# Mutating a nanobody against a Chitinophaga UPF0102 protein

The starting design is a nanobody (VHH) that sits across a helix, strands and adjoining loops of its target, the UPF0102 protein SAMN05661012_01175 from Chitinophaga. All structures and binding outcomes here are computed predictions, and none has been measured.

Target sequence: MFTHLDLGKKGEEIAQAHFLAQDYIILCTNWKMGRREIDLIVRKEECLVFVEVKTLISDLWGYPEKNVTPAKIRAIQAVADGYMNRMKILPKRIRFDIVSITFRKDGSHELVHFEDCF

Starting design: QVQLVESGGGSVQAGGSLRLSCAASGVISNIHQSGWFRQAPGKQREFVAAINNDTGIPYYADSVKGRFTITRDNAKNTMYLQMDSLKPEDTAVYYCNADTIGGGGPSYKYWGQGTQVTVSS

Numbering is sequential along each chain, without an antibody scheme. Residues belong to the binder unless identified as the target's.

In CDR1, H32 and Q33 rest on target I25 and hydrogen-bond to the backbone of target I26, both in a strand. Framework F47 and CDR2 residues A50 and Y59 gather around target L20 on the helix. CDR3 covers target I25 with D99 and I101 and also reaches target D23, R43 and E46. Framework R45 and K65 form salt bridges with target D23 and E13, respectively.

Each design is made from, and compared with, the best one so far, called the reference.

1. What does G104T + K109R, in CDR3, do to the starting design? It is predicted to improve binding, and becomes the reference. K109 hydrogen-bonds to the backbone of target D23, whereas R109 forms a salt bridge with its carboxylate, a natural partner for arginine. T104 trades a backbone hydrogen bond to target R43 for packing on target L90. New hydrogen bonds also link Q33, G102 and S107 to target Y24, R43 and E45, respectively. Either mutation could account for the gain.

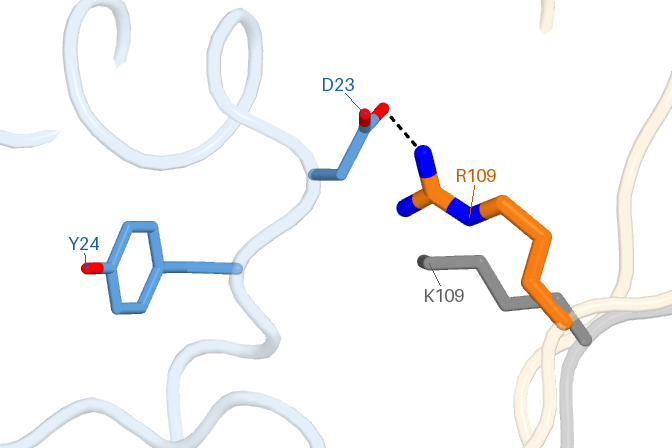
K109R beside target D23 and Y24, with the old side chain gray, the new one orange and target residues blue. Here and below, any dashes link polar atoms that lie close in one sampled model; the text follows the consensus of the predictions, so the two can differ.

2. How does G103Y + R109L, in the same loop, fare? The design is predicted to bind far more weakly, with no reliable placement on the target. In the reference, the G103 backbone hydrogen-bonds to target R43, and R109 pairs with target D23. Leucine cannot form that salt bridge, and tyrosine may restrict a turn that glycine allows.

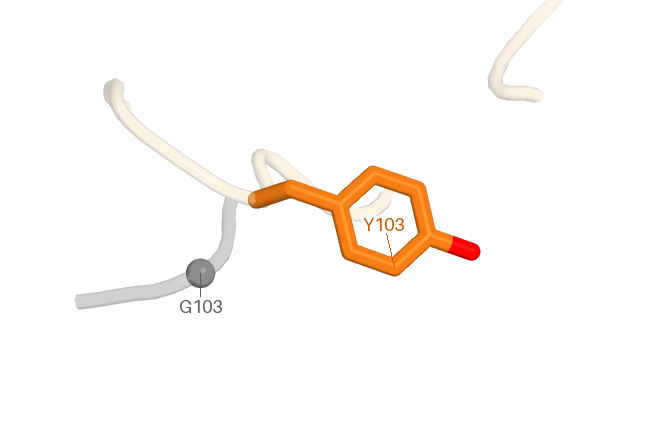
G103Y laid onto the reference pose, with no target residue near enough to draw.

3. What follows from adding charges to CDR2 and CDR3 with Y59K + I101E? The pair is expected to hurt badly, and the pose becomes uncertain. Y59 lies against target Q16, L20 and I26, and I101 against target I25 and R43. Much of this surface is nonpolar, so burying charges there is probably costly, even with target R43 near the glutamate.

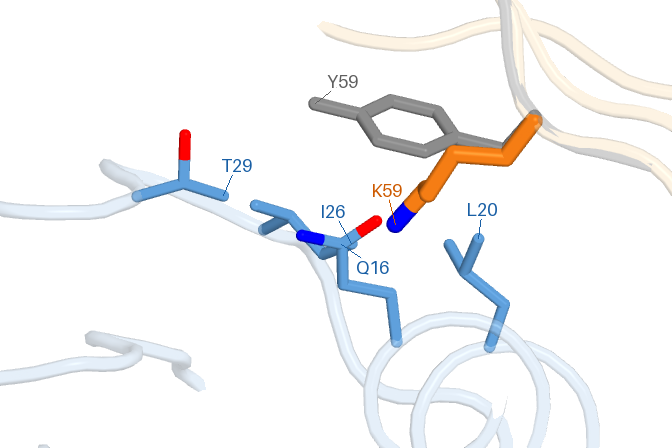
Y59K laid onto the reference pose, near target Q16, L20, I26 and T29.

4. What is the effect of H32M + Y59T, in CDR1 and CDR2? It is predicted to impair binding severely, leaving no dependable pose. Methionine could still cover target I25 and L27, but cannot reproduce histidine's hydrogen bond to the backbone of target I26. Threonine is probably too short to replace the Y59 ring against the helix.

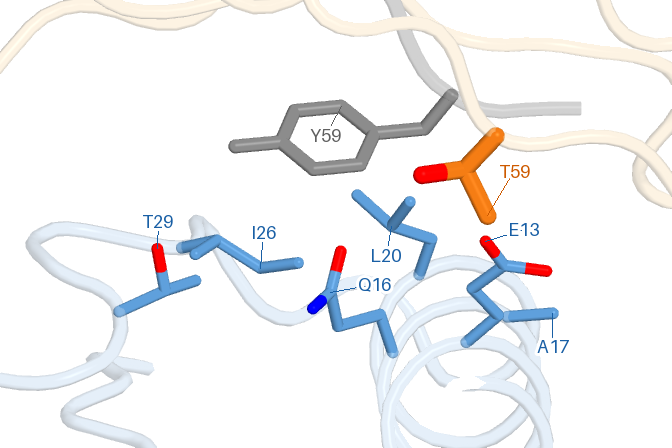
Y59T with target residues including Q16, A17, L20 and I26.

5. Does G102Y + R109I, in CDR3, help or hurt? It is predicted to be very harmful, and the binder cannot be placed with confidence. Isoleucine, like leucine before it, offers no charge to target D23. Tyrosine may also distort the loop where the G102 backbone bonds to target R43.

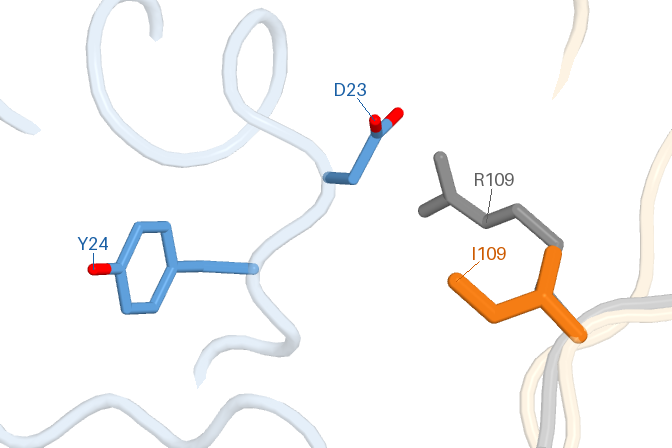
R109I overlaid on the reference pose, beside target D23 and Y24.

6. How does Y59A + T104K + S107I compare with the reference? Much weaker binding is predicted, without a trustworthy pose. Alanine removes the ring covering target L20, and lysine brings a charge to where T104 meets target L90. Isoleucine lacks the hydroxyl that S107 offers to the backbone of target E45. Any of these could contribute.

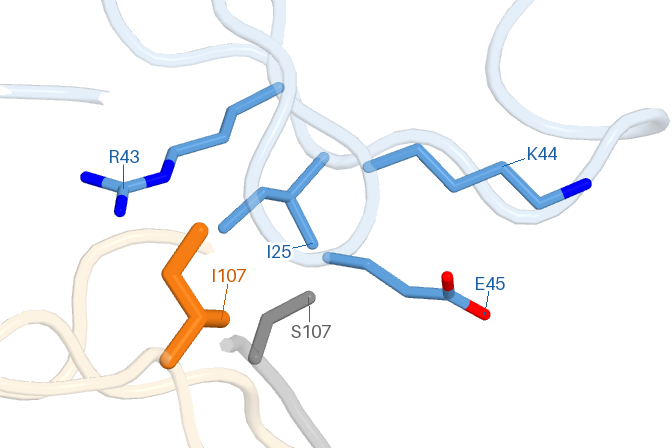
S107I with target I25, R43, K44 and E45.

7. What happens with Q33Y + Y59R + I101F, one mutation in each CDR? The set is predicted to diminish binding sharply, and its contacts cannot be assigned. Q33 hydrogen-bonds to the backbone of target Y24 and I26, an arrangement tyrosine is unlikely to copy. The new rings may crowd target I25, while arginine puts a charge beside target L20.

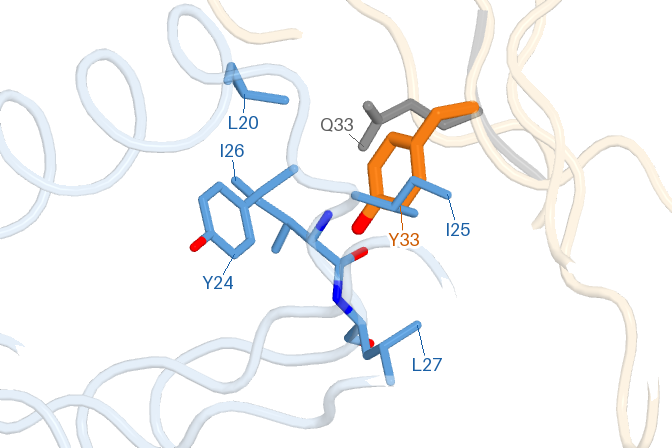
Q33Y laid onto the reference pose, near target L20 and Y24 through L27.

8. What comes of I28T + H32Y, both in CDR1? This design is predicted to bind more tightly and becomes the reference. Y32 keeps histidine's packing on target I25 and L27, while its hydrogen bond moves from the backbone of target I26 to that of L27. G102 loses its bond to target R43. Position 28 makes no lasting contact before or after, so the larger ring on a nonpolar strand is the likelier cause, though it is not tested alone.

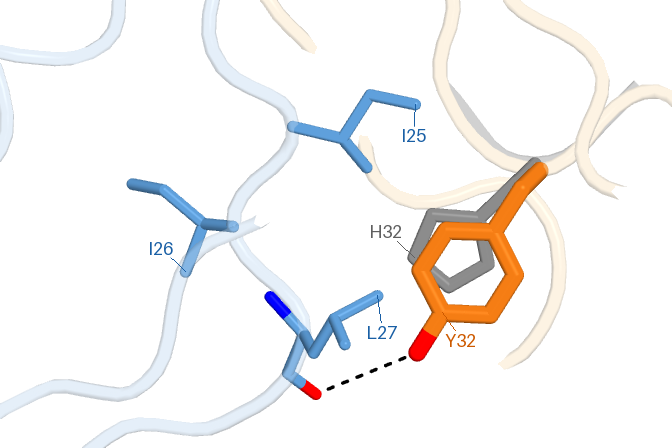
H32Y against target I25, I26 and L27.

9. How does the binder respond to N52T + P106T + R109N? A large loss of binding is predicted, with no settled pose. N52, in CDR2, only grazes target I26, whereas P106 rests on target E45 and E46 and R109 pairs with target D23. Losing proline's rigidity or arginine's charge could each matter.

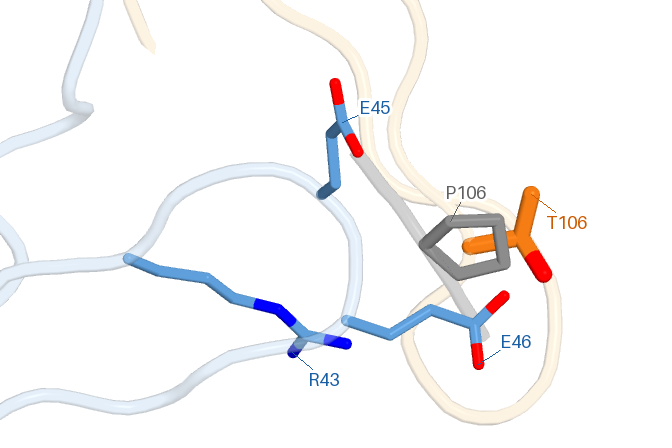
P106T overlaid on the reference pose, near target R43, E45 and E46.

10. What does N52V + I101L do? It is expected to hurt greatly, leaving the binder's position unresolved. In the reference, N52 just brushes target I26, and I101 is only lightly in touch with target I25, L27 and R43. Such faint contacts do not explain the result.

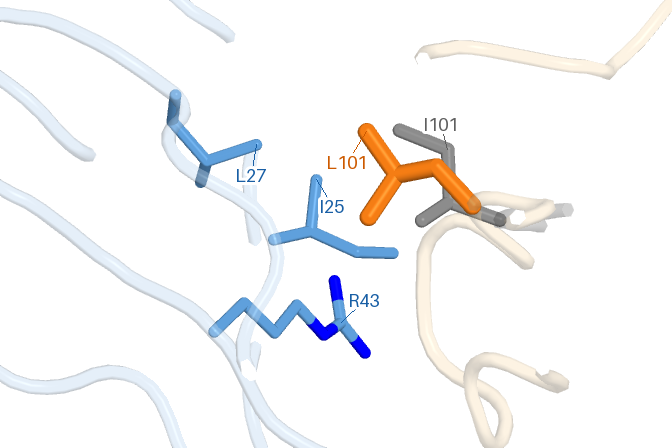
I101L with target I25, L27 and R43.

11. How does P106T + R109N fare when N52 is left alone? It too is predicted to bind far more weakly, again without a reliable pose, so the loss in design 9 does not require N52T. Short, neutral asparagine cannot make a salt bridge to target D23, but this pair does not separate that effect from the change beside target E45 and E46.

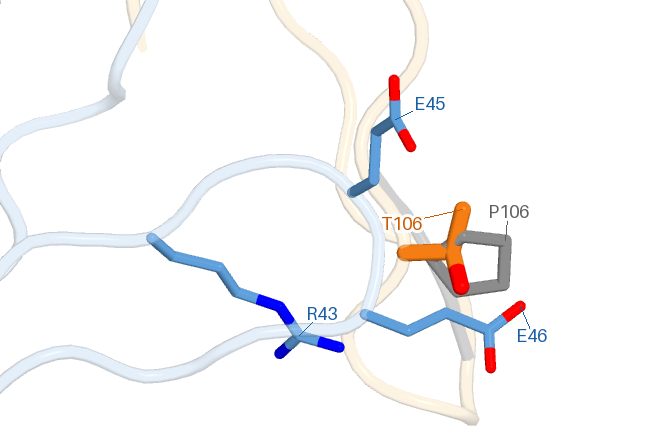
P106T laid onto the reference pose, beside target R43, E45 and E46.

12. What results from Y32G + G102Q + P106I? The combination is predicted to be strongly harmful, and no credible pose emerges. Glycine removes the whole side chain covering target I25 and L27, a plausible cause. The other mutations may reshape CDR3, where G102 skims target R43 and P106 meets target E45 and E46.

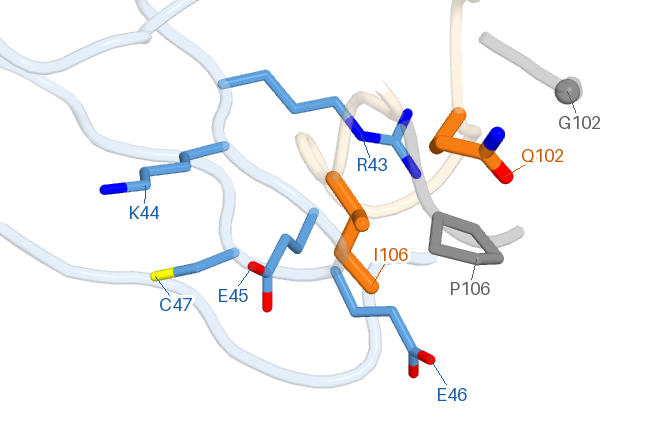
P106I + G102Q overlaid on the reference pose, near target R43 through C47.

13. Where does I101L + G102D + P106T, all in CDR3, leave the design? It is predicted to boost binding greatly, and all three mutations enter the reference. L101 packs against target I25, which isoleucine only brushed, suggesting a better nonpolar fit. T106 retains the contacts with target E45 and E46, and D102 has no steady partner. Y32 gains a hydrogen bond to the backbone of target I26, while Q33 loses its bond to target Y24. No single mutation can be credited. Still, I101L and P106T are acceptable here, which shifts suspicion toward N52V in design 10 and R109N in designs 9 and 11.

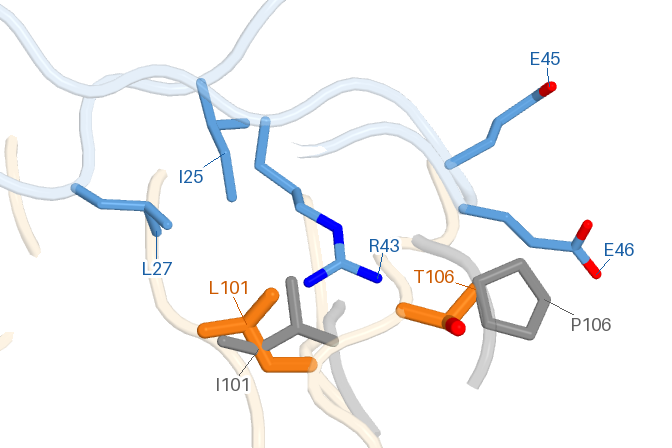
P106T + I101L with target I25, L27, R43, E45 and E46.

14. What is the outcome of Y59G + T106D? Binding is predicted to be much weaker, and the pose shifts. G59 barely reaches the helix that tyrosine covered. D106 leaves target E45 and E46, perhaps repelled by their like charges, and only grazes target R43. Y32 loses its packing on target I25 and its hydrogen bonds to the strand, and new contacts from Q33 and N52 apparently do not compensate.

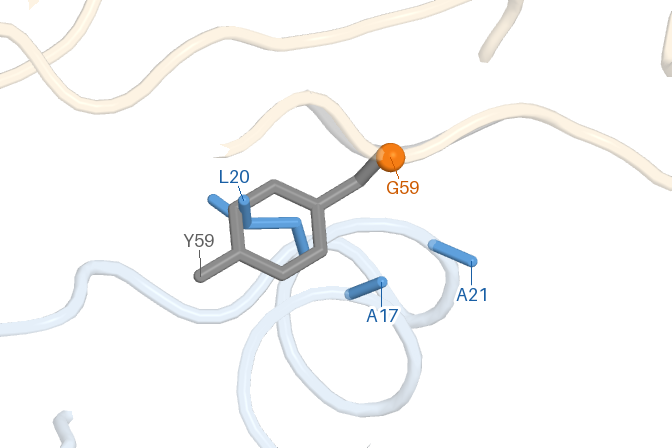
Y59G near target A17, L20 and A21, with the old binder laid onto the new pose.

15. Does A50S + L101D + S107K help or hurt? It is expected to hurt severely, with no clear placement of the binder. A50 touches target L20 and L101 touches target I25, so polar replacements probably suit neither site. Lysine also removes the hydroxyl that bonds to the backbone of target E45.

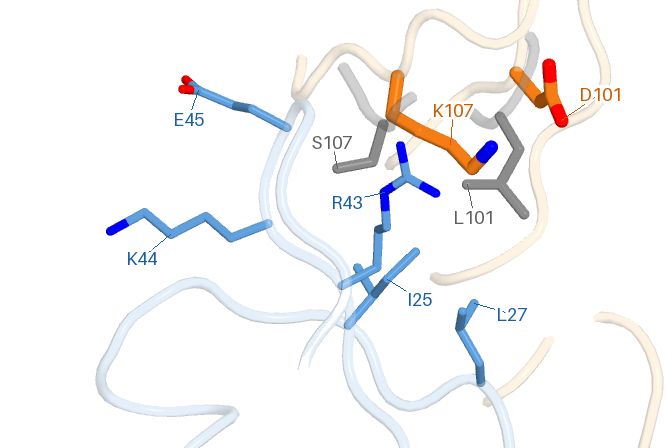
S107K + L101D laid onto the reference pose, near target I25, L27, R43, K44 and E45.

16. How does N30S + D99A + S107T perform? It is predicted to impair binding, though less drastically than the previous design. Position 30, in CDR1, stays out of steady contact, and A99 gives up most of the packing on target I25. T107 keeps the hydrogen bonds to target E45 and adds packing on target I25 and R43. F37, F47 and D62 gain contacts too, but Y32 loses its bond to target I26. Added contacts evidently need not improve a prediction.

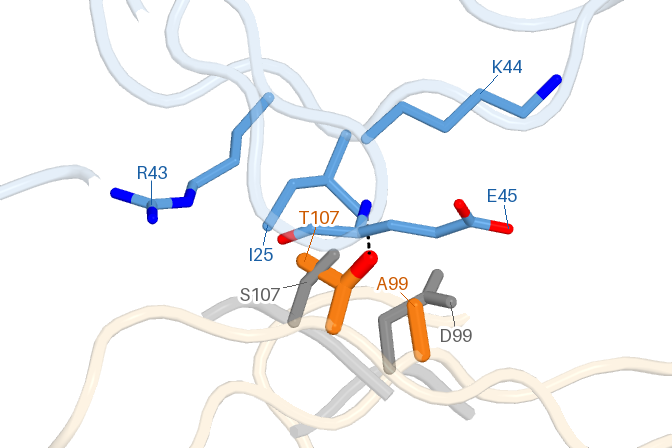
S107T + D99A with target I25, R43, K44 and E45.

17. What do the aromatic substitutions Y32F + L101W bring? They are predicted to diminish binding greatly, and the pose is left in doubt. Phenylalanine lacks the hydroxyl through which Y32 can bond to the backbone of target I26 and L27. Tryptophan may be too bulky for leucine's place on target I25.

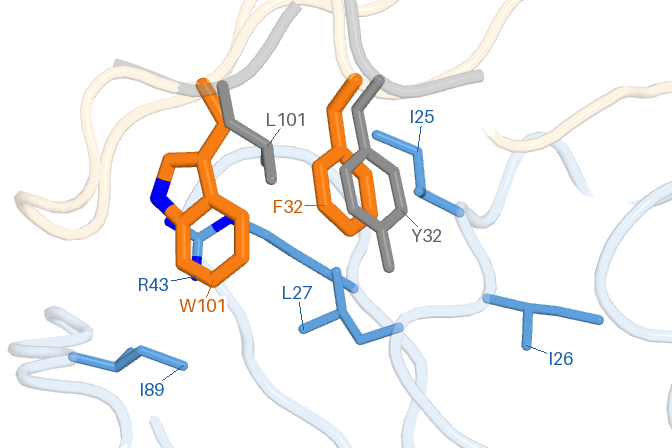
Y32F + L101W with target I25, I26, L27, R43 and I89.

18. What happens with N53V + D99A? The pair is predicted to be harmless, leaving binding about the same, and is not carried forward. Position 53, in CDR2, has no steady contact either way, and A99 again scarcely reaches target I25. Y32 and Q33 lose their bonds to target I26, and R109 its salt bridge. New contacts may offset this: F37 with target A21, F47 with target A17 and N52 with target I26. D99A alone therefore seems unlikely to explain design 16.

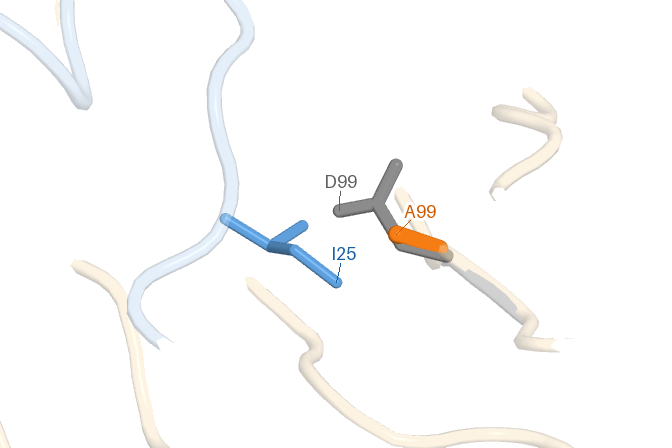
D99A beside target I25.

19. What is the effect of S34M + N52V, in CDR1 and CDR2? The design is predicted to bind far more weakly and has no convincing pose. Neither original residue contacts the target steadily, so contacts offer no explanation. N52V also appears in design 10, hinting that asparagine supports the shape of CDR2, though the larger methionine could be responsible here.

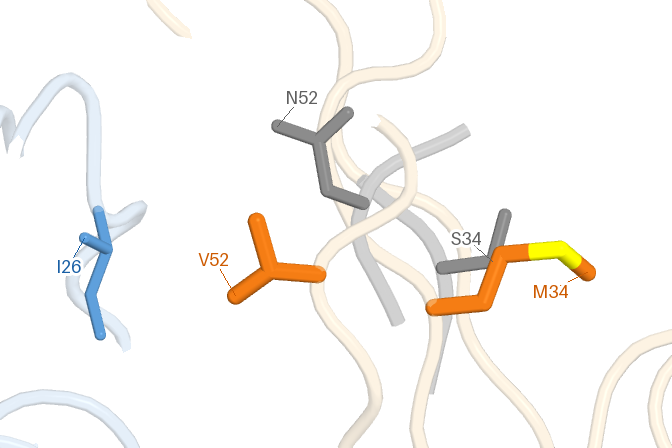
N52V + S34M near target I26.

The best design overall is design 13, which is predicted to bind far more tightly than the start and has a confidently modelled interface. It carries I28T + H32Y + I101L + G102D + G104T + P106T + K109R.

Final design: QVQLVESGGGSVQAGGSLRLSCAASGVTSNIYQSGWFRQAPGKQREFVAAINNDTGIPYYADSVKGRFTITRDNAKNTMYLQMDSLKPEDTAVYYCNADTLDGTGTSYRYWGQGTQVTVSS

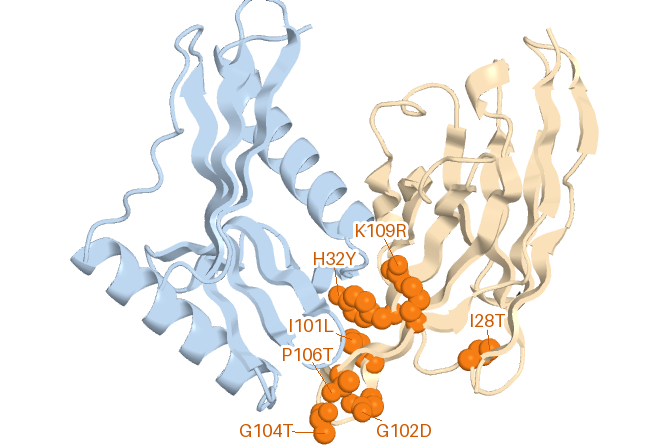
The whole final complex, with the target pale blue, the binder pale orange and side chains that differ from the start as orange spheres.

What does this target want from a binder? Because the mutations come in groups, preferences at single positions are inferences. On the target strand from I25 to L27, the predictions favor nonpolar cover combined with hydrogen bonds to the backbone: a ring with a polar tip at 32, glutamine at 33 and a medium aliphatic side chain such as leucine at 101. Around target L20 they favor aromatic F47 and Y59, with small, nonpolar A50.

At the edges, the favored design meets target D23 with R45 and R109, and target E13 with K65. The G105 backbone bonds to target R43, while small hydroxyl-bearing T106 and S107 lie along the acidic target loop at E45 and E46. D99 appears replaceable.

The predictions argue against replacing Y59 or R109, since every design that does so fares far worse, although design 18 suggests that the R109 salt bridge itself can be compensated. They also disfavor designs with a charge or large ring at 101, an acid at 106, no hydrogen-bonding side chain at 32, a bulky residue at 107, or a substitute for N52.